Client: The surface my nanobody covers is a helical face of the Na+-translocating membrane potential-generating system MpsC domain-containing protein.

Target sequence: MAEPQADAQLVSVTSVIANLVVRVTRDATGRGPTQARAYLNGDLVTVVMQDTLTKGEHTLVDFDRKELVLGTRRAFQEAMGPALIAGVEEATGRTVVAFLSSNSVDPDYSVESFILAPQKAALLV

Starting nanobody: QVQLVESGGALVQPGGSLRLSCAASGFTVNSYFIRWYRQAPGKEREWVAGMFSILGSTSYEDSVKGRFTISRDDARNTVYLQMNSLKPEDTAVYYCNVIRFRSYWGQGTQVTVSS

Computed backbone of the complex, before any changes:
């Protein structure tokens, strides 16, 4: 299969991915981040989001129950996985072999990472 | 009860047109990602077209660009694939795929392009 290549839209691939992750996060949790940036470097796609916690989640953090917030965030990220993986694969034209998520509540950051299969090798031994 | 049902597959002559439909029940097709795939006999299933519903953006496999158009009708909860200028190489079973929190597949509809 020929490797897909975005012509004039190479710069916009990371914008497509960031928009995807923002929209899916908003739909899953009820609130999207105020800032999101996507990076594509080699076989790694990373999306860093800031200010992702809902008002209810802030209440739980203030009530010293951040472990519940972290637990529910992991569950939401699992639920978002199929859509995020499909969208990243279509935007890059490459296969995602792993989807990894990390969260911090203070400071409020969430990171979605996608490991892409290495681009087609000429010979495999 | 989530269900996707494709229809509209037929036998057509080269150069002809078909519109495939994929009707959803149990969820809305304004989900995150809508795709069409096809599988010819003895071949692997291959991606044909996709739509990211948030921005309405679409993408197509190179061999169908300019001939196929993916679209949706939210009022009818249905996804379409308009196929024009059909070629024998387009012969395949066509599958609809809708993704939100899970990936849902239809049963497929047969398209045969033959003179």
């Amino acid at each position: 299969m020929a490797e897909p290549q975005a012509d004039a839209q190479l710069v916009s691939v990371t914008s497509v991915i960031a928009n995807l992750v923002v929209r899916v996060t908003r739909d899953a949790t009820g609130r999207g981040p105020t800032q999101a940036r996507a990076y594509l470097n080699g076989d790694l796609v990373t999306v860093v989001m800031q200010d992702t916690l809902t008002k209810g989640e802030h209440t739980l953090v203030d009530f010293d129950r951040k472990e519940l917030v972290l637990g529910t965030r992991r569950a939401f990220q699992e639920a978002m996985g199929p859509a995020l993986i499909a969208g990243v694969e279509e935007a890059t034209g490459r296969t995602v072999v792993a989807f990894l998520s990390s969260n911090s509540v203070d400071p409020d950051y969430s990171v979605e990472s996608f490991i892409l299969a290495p681009q087609k090798a000429a010979l495999l031994v | 009860q989530v269900q996707l049902v494709e229809s509209g597959g037929a036998l057509v002559q080269p150069g002809g047109s078909l519109r495939l439909s994929c009707a959803a029940s149990g969820f809305t097709v304004n989900s995150y990602f809508i795709r069409w795939y096809r599988q010819a006999p003895g071949k692997e299933r291959e991606w044909v077209a996709g739509m990211f519903s948030i921005l309405g953006s679409t993408s197509y496999e190179d061999s169908v660009k300019g001939r196929f158009t993916i679209s949706r009708d939210d009022a009818r909860n249905t996804v379409y694939l308009q196929m024009n200028s059909l070629k024998p190489e387009d012969t395949a079973v066509y599958y609809c795929n809708v993704i939100r929190f899970r990936s849902y597949w239809g049963q497929g509809t047969q398209v045969t392009v033959s003179s």

How do they fit together?

Consultant: The structures and binding effects here are all computed predictions, not laboratory measurements. Numbering is sequential along each chain, with no antibody scheme. In CDR1, Y32 rests on target V24, D27 and A83 and hydrogen bonds to D27, while F33 covers target A86, G87 and E90. In CDR2, F52, I54 and L55 meet target L20, R23 and N19, respectively. Binder S59 and framework W47 hydrogen bond to target E90. In CDR3, I99 lies against target P82 and A83, and F101 against target A28 and A79.

Client: True or false: with Y32K, L55I and S59R, the nanobody no longer binds as well as the starting design.

Consultant: True, it is predicted to bind less well. No reliable pose emerges, so the new contacts are unknown. Lysine removes the ring that sits on target V24 and A83, a plausible cost, but the residues facing target N19 and E90 change too. The starting design remains the current lead.

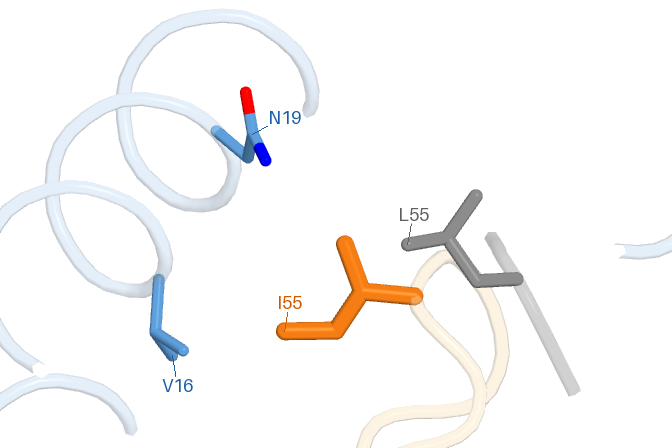
Binder L55I near target V16 and N19, with the old side chain gray, the new one orange and target residues blue, as in all the close-ups. Each close-up shows one of several predicted models, with close polar atoms joined by dashes; the text goes by what most predictions agree on, which may be fewer bonds.

Client: Should I prioritize S59F when choosing which binders to make?

Consultant: No particular reason; predicted binding is about the same. Serine's hydrogen bond to target E90 gives way to a ring lying against V16, E90 and A91. The added packing may roughly repay the lost bond. S59 stays.

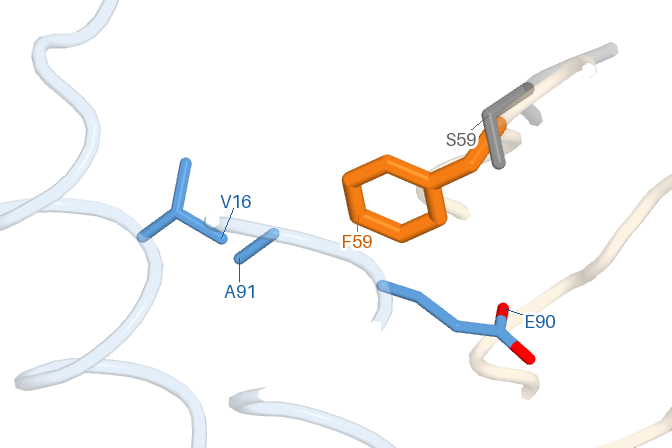
Binder S59F with target V16, E90 and A91.

Client: Give me a call on I54L: keep, cut, or indifferent?

Consultant: Keep; predicted binding improves. Isoleucine contacts only target R23, whereas leucine also reaches V24 and D27. Branching one carbon farther from the backbone seems to suit this stretch of helix. Binder R35 also gains a salt bridge with target E90. This becomes the current lead.

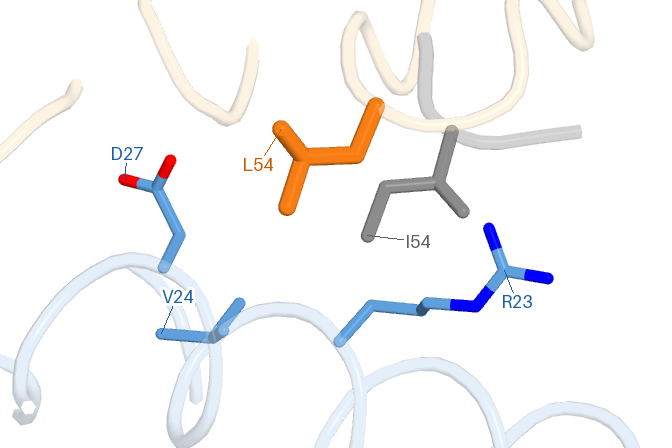
Binder I54L with target R23, V24 and D27.

Client: Is the L54Q and S59R variant worth synthesizing if my goal is tighter binding?

Consultant: No, it is predicted to bind worse. Glutamine retains target R23 but lets go of V24 and D27. Arginine, where serine only grazes target E90, lies against that residue and hydrogen bonds to its backbone. Lost nonpolar packing may outweigh this gain, though neither substitution is isolated.

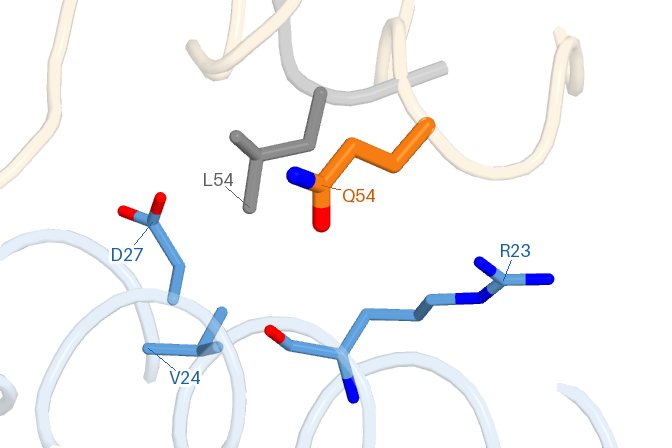
Binder L54Q with target R23, V24 and D27.

Client: True or false: Y32Q, L54F and F101G leave it binding less well than the current lead.

Consultant: True, and by a large predicted margin, with no dependable pose. The variant removes the ring on target V24, D27 and A83, enlarges the leucine beside R23, and strips away the side chain covering A28 and A79. Disturbing so much packing at once probably explains it.

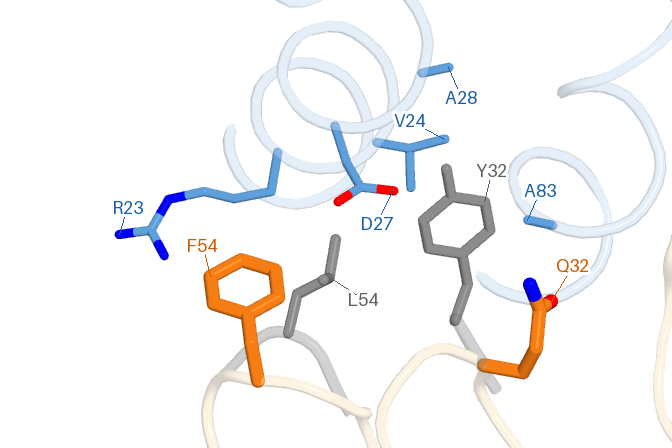
Binder L54F and Y32Q laid onto the earlier design's pose, with target R23, V24, D27, A28 and A83.

Client: Should I prioritize R100A?

Consultant: No, deprioritize it; predicted binding falls. This CDR3 arginine forms a salt bridge with target D27, while alanine only brushes A83. The pose shifts: binder F52 and L54 leave target V24 and pick up V16 and N19, respectively, and F33 trades A83 for L20. A long, positive side chain may help hold the binder in register.

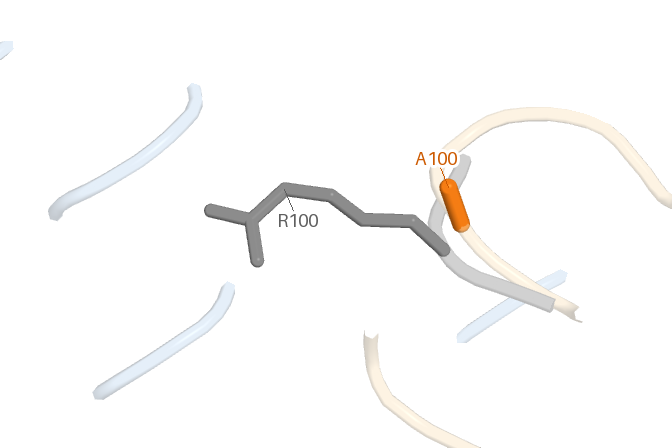
Binder R100A, with the old binder laid onto the new pose and no target residue near enough to draw.

Client: Your call on T28S with F52Y: keep, cut, or indifferent?

Consultant: Cut; modelled binding worsens. Binder position 28 makes no lasting contact either way. F52 lies across target L20, R23 and V24, but tyrosine retains only L20, and binder L54 loses V24 too. The added hydroxyl may sit poorly on this largely nonpolar patch, though T28S could contribute.

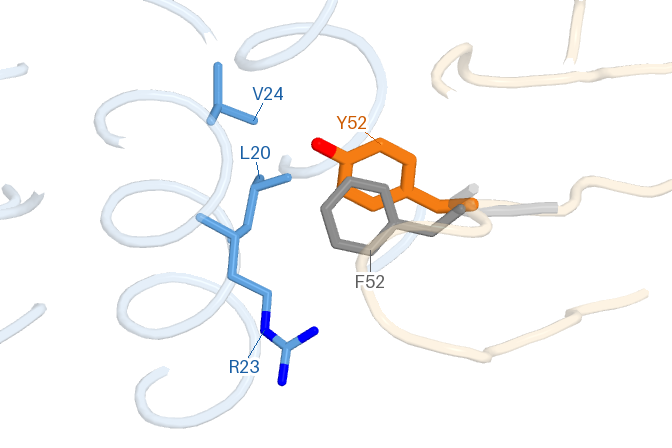
Binder F52Y with target L20, R23 and V24.

Client: Is a variant with R35H, F52Y and L55V worth synthesizing?

Consultant: No, it is expected to bind far worse, and its placement is uncertain. Histidine is shorter than arginine and mostly neutral, so it is unlikely to preserve the salt bridge with target E90. The tyrosine recurs, and valine shortens a side chain that rests on target R23. Any of them could matter.

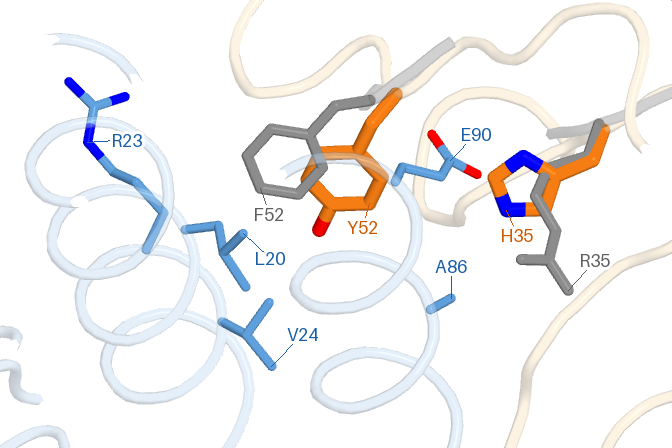
Binder F52Y and R35H laid onto the earlier design's pose, with target L20, R23, V24, A86 and E90.

Client: True or false: with S53T and R100K, it no longer matches the current lead.

Consultant: False; it is predicted to bind better, and both carry forward. Position 53 has no steady contact before or after. Lysine gives up the salt bridge with target D27 and only skims D27, A79, P82 and A83. The contacts don't explain the gain, but they suggest that this bridge is dispensable. Unlike alanine, lysine preserves the charge and much of the length.

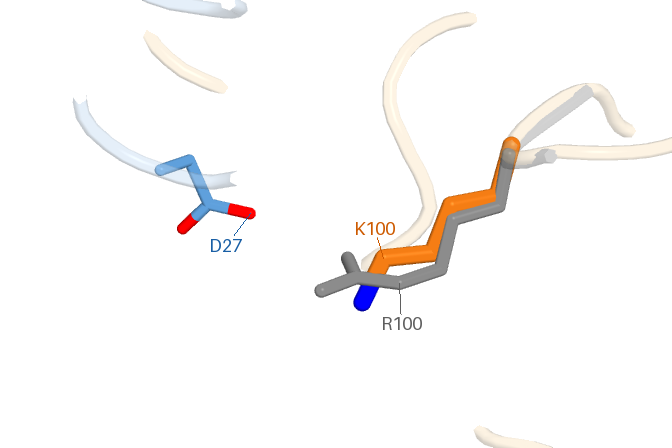
Binder R100K with target D27.

Client: Should I prioritize I34N, F52S and S103D together?

Consultant: Yes; predicted binding rises, making this the current lead. Serine gives up the ring's contacts with target L20, R23 and V24 and just grazes E90. The pose shifts, bringing binder L54 and L55 onto target L20, and L55 onto E90 too. Meanwhile binder F33 loses target A83, W47 loses E90 and L54 loses D27. N34 makes no steady contact, and D103 only brushes target P82. A smaller residue at 52 may let the leucines settle in, but the credit belongs to the set.

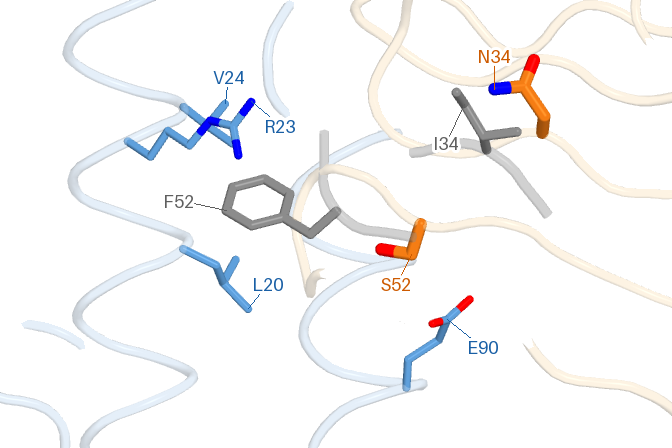
Binder F52S and I34N with target L20, R23, V24 and E90.

Client: Keep, cut, or indifferent on T28S, S57T and T58L?

Consultant: Indifferent; computed binding is essentially flat. Binder positions 28 and 58 stay clear of steady contact, and threonine at 57 skims target E90 much as serine does. The current lead stands.

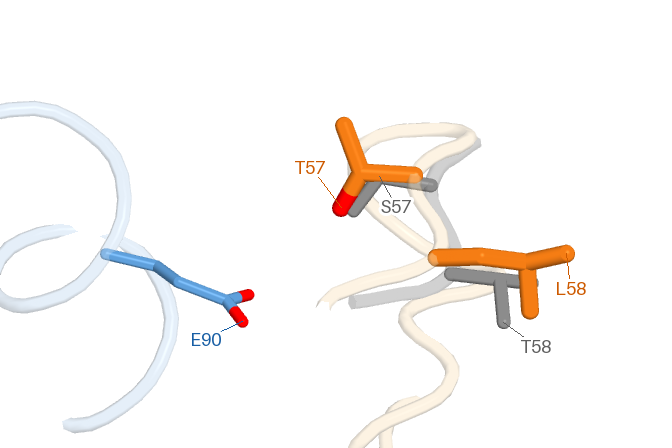
Binder S57T and T58L with target E90.

Client: For tighter binding, is F33Y with I99V and D103R worth making?

Consultant: No, it is predicted to bind far worse. Tyrosine retains target A86 and G87, adds A83 and hydrogen bonds to the G87 backbone, but leaves E90. Valine still meets target P82, and arginine now rests there too. However, binder R35 loses its salt bridge with target E90, which may cost more than the new contacts provide.

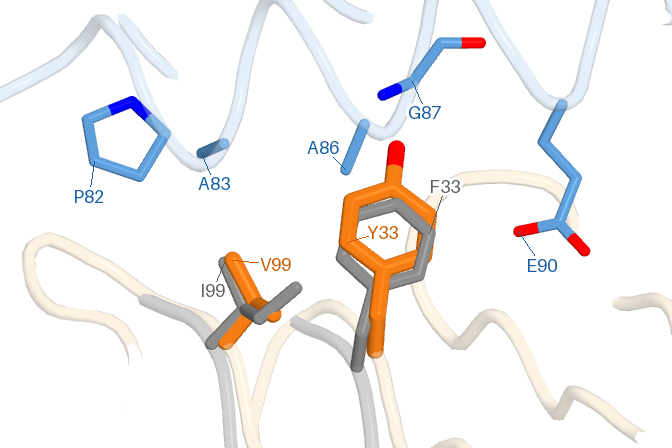
Binder F33Y and I99V with target P82, A83, A86, G87 and E90.

Client: True or false: G56D, S57T and T58L make it bind less well than the current lead.

Consultant: False; predicted binding improves, and all three carry forward. T57 now hydrogen bonds to target E90, while binder F33 loses its contact there. Neither D56 nor L58 holds a steady contact. Since S57T and T58L are neutral alongside T28S, the aspartate may help by shaping the loop so that threonine reaches E90, but G56D is not tested alone.

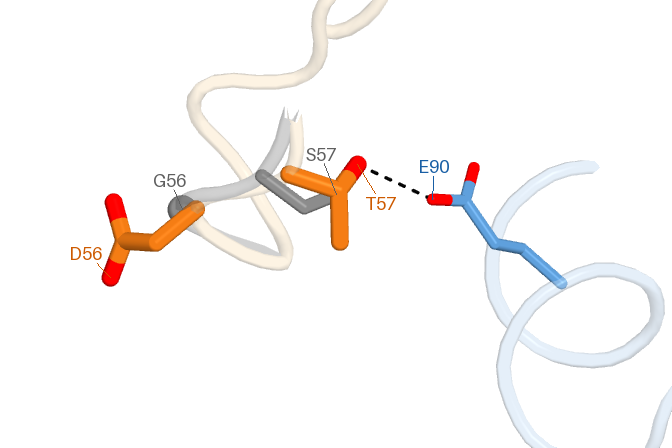
Binder S57T and G56D with target E90.

Client: Should L55Y with R102Q be a priority?

Consultant: No; modelled binding falls. Leucine rests on target E90, and tyrosine adds V16 and G87, with a hydrogen bond to the G87 backbone. Binder F33 regains E90, and position 102 only grazes target P82 either way. Yet binder T57 loses its bond to E90, and T53 loses a backbone hydrogen bond to target R23. The larger ring may push CDR2 out of position.

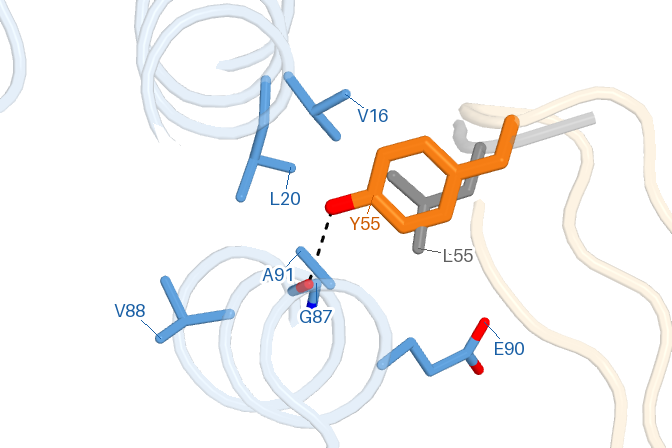
Binder L55Y with target V16, L20, G87, V88, E90 and A91.

Client: What is your call on I99M, F101A and R102Y?

Consultant: Cut; predicted binding worsens sharply, and no trustworthy pose is found. F101 spans target D27, A28, A79 and M80, which alanine is too small to cover. That is a likely cost, although the neighbors facing target P82 change as well.

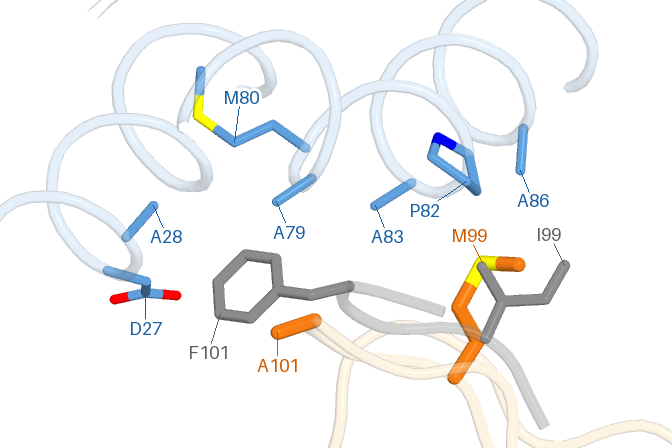
Binder F101A and I99M with target D27, A28, A79, M80, P82, A83 and A86.

Client: Is L54W worth synthesizing?

Consultant: No, it is expected to bind worse. Leucine fits against target L20, R23 and V24, whereas tryptophan lies over N19 and L20. Binder S52 gains a hydrogen bond to target E90 and F33 touches it again, but L55 and T57 lose their hold on E90, and T53 its bond to R23. This lone substitution suggests that extra bulk at 54 displaces the loop.

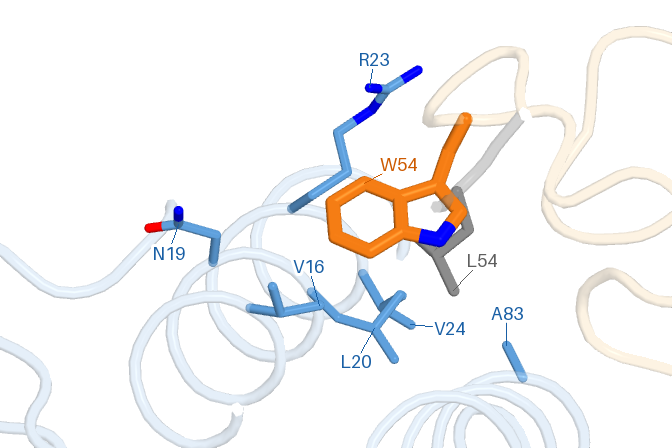
Binder L54W with target V16, N19, L20, R23, V24 and A83.

Client: True or false: with Y32K, S52N and T53L, it falls short of the current lead.

Consultant: True, it is predicted to bind far less well, with no credible pose. Lysine could in principle pair with target D27, but lacks tyrosine's flat surface for V24 and A83. Larger residues at 52, near target E90, and 53, whose backbone bonds to target R23, may also distort CDR2.

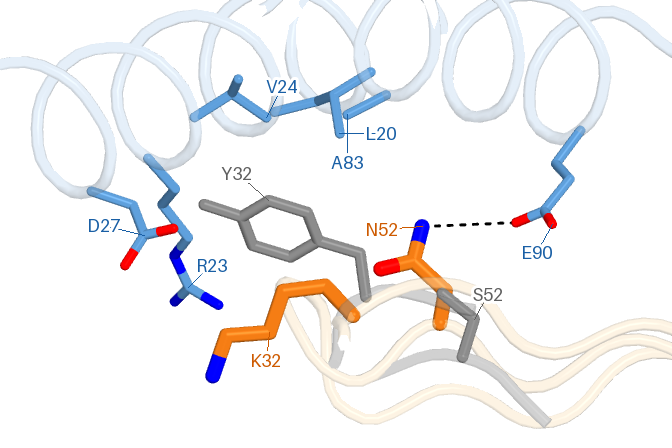
Binder Y32K and S52N with target L20, R23, V24, D27, A83 and E90.

Client: Should I prioritize F33V, L54D and I99S?

Consultant: No; predicted binding drops steeply, and the pose is unresolved. Valine offers less cover for target A86 and G87, aspartate puts a charge where leucine meets L20 and V24, and serine removes nonpolar bulk from P82. Each plausibly hurts, but their shares are unknown.

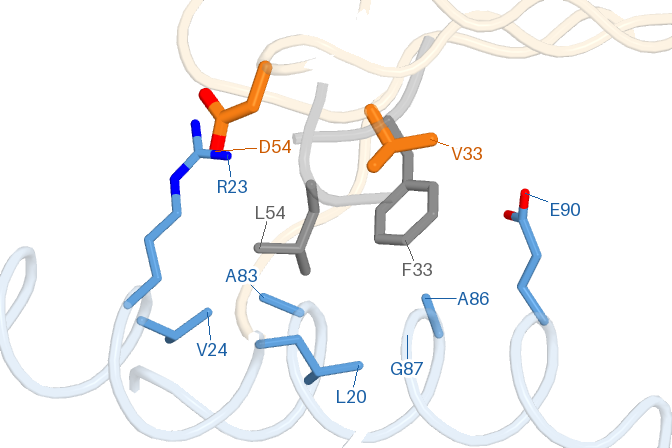
Binder F33V and L54D laid onto the earlier design's pose, with target L20, R23, V24, A83, A86, G87 and E90.

Client: Keep, cut, or indifferent on S52L with L54F?

Consultant: Cut; computed binding is far worse. Position 52 goes from grazing target E90 to grazing L20. Phenylalanine retains target L20 and R23 but swaps V24 for N19. Binder F33 gains target E90 and I99 gains A83, yet T53 loses its bond to R23, and L55 and T57 come off E90. The resemblance to L54W suggests crowding again.

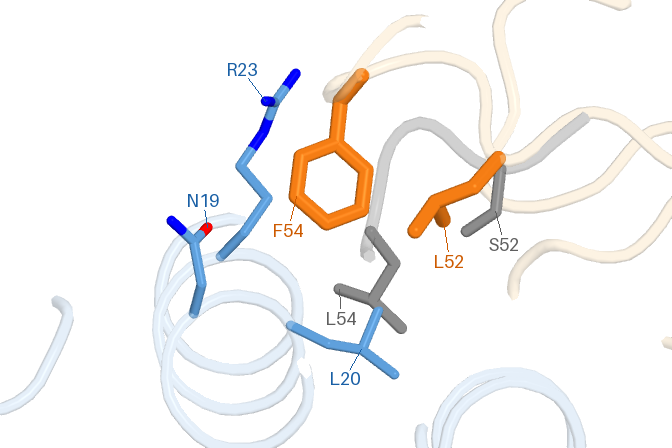
Binder L54F and S52L with target N19, L20 and R23, the old binder laid onto the new pose.

Client: Which design comes out best overall?

Consultant: The one carrying I34N, F52S, S53T, I54L, G56D, S57T, T58L, R100K and S103D. It is predicted to bind far better than the starting design, with a confidently modelled interface.

Final nanobody: QVQLVESGGALVQPGGSLRLSCAASGFTVNSYFNRWYRQAPGKEREWVAGMSTLLDTLSYEDSVKGRFTISRDDARNTVYLQMNSLKPEDTAVYYCNVIKFRDYWGQGTQVTVSS

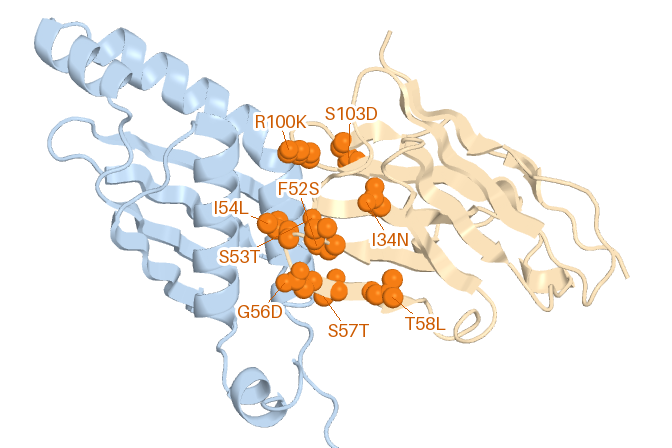
The whole final complex, with the target pale blue, the binder pale orange and side chains that differ from the start as orange spheres.

Client: So what does this target want from a binder?

Consultant: The predictions favor nonpolar cover for its helices, with polar anchors alongside. Leucine at binder position 54, against target L20, R23 and V24, has the clearest support, since it beats both isoleucine and tryptophan in single substitutions. Aromatic residues carry much of the rest: Y32 on target V24, D27 and A83, F33 on A86 and G87, and F101 on D27, A28, A79 and M80. Binder I99 covers target P82. Variants replacing these four all fare worse, though always with other changes present.

Target E90 is best served by a salt bridge from binder R35, a hydrogen bond from T57 and packing from L55. Backbone hydrogen bonds link binder T53 to target R23 and K100 to target A83. The favored design keeps position 52 small and position 100 long and positive.

The predictions argue against bulky or polar residues at 54, alanine at 100, stripping the aromatic rings, and new contacts gained at the expense of the bonds to target E90 and R23.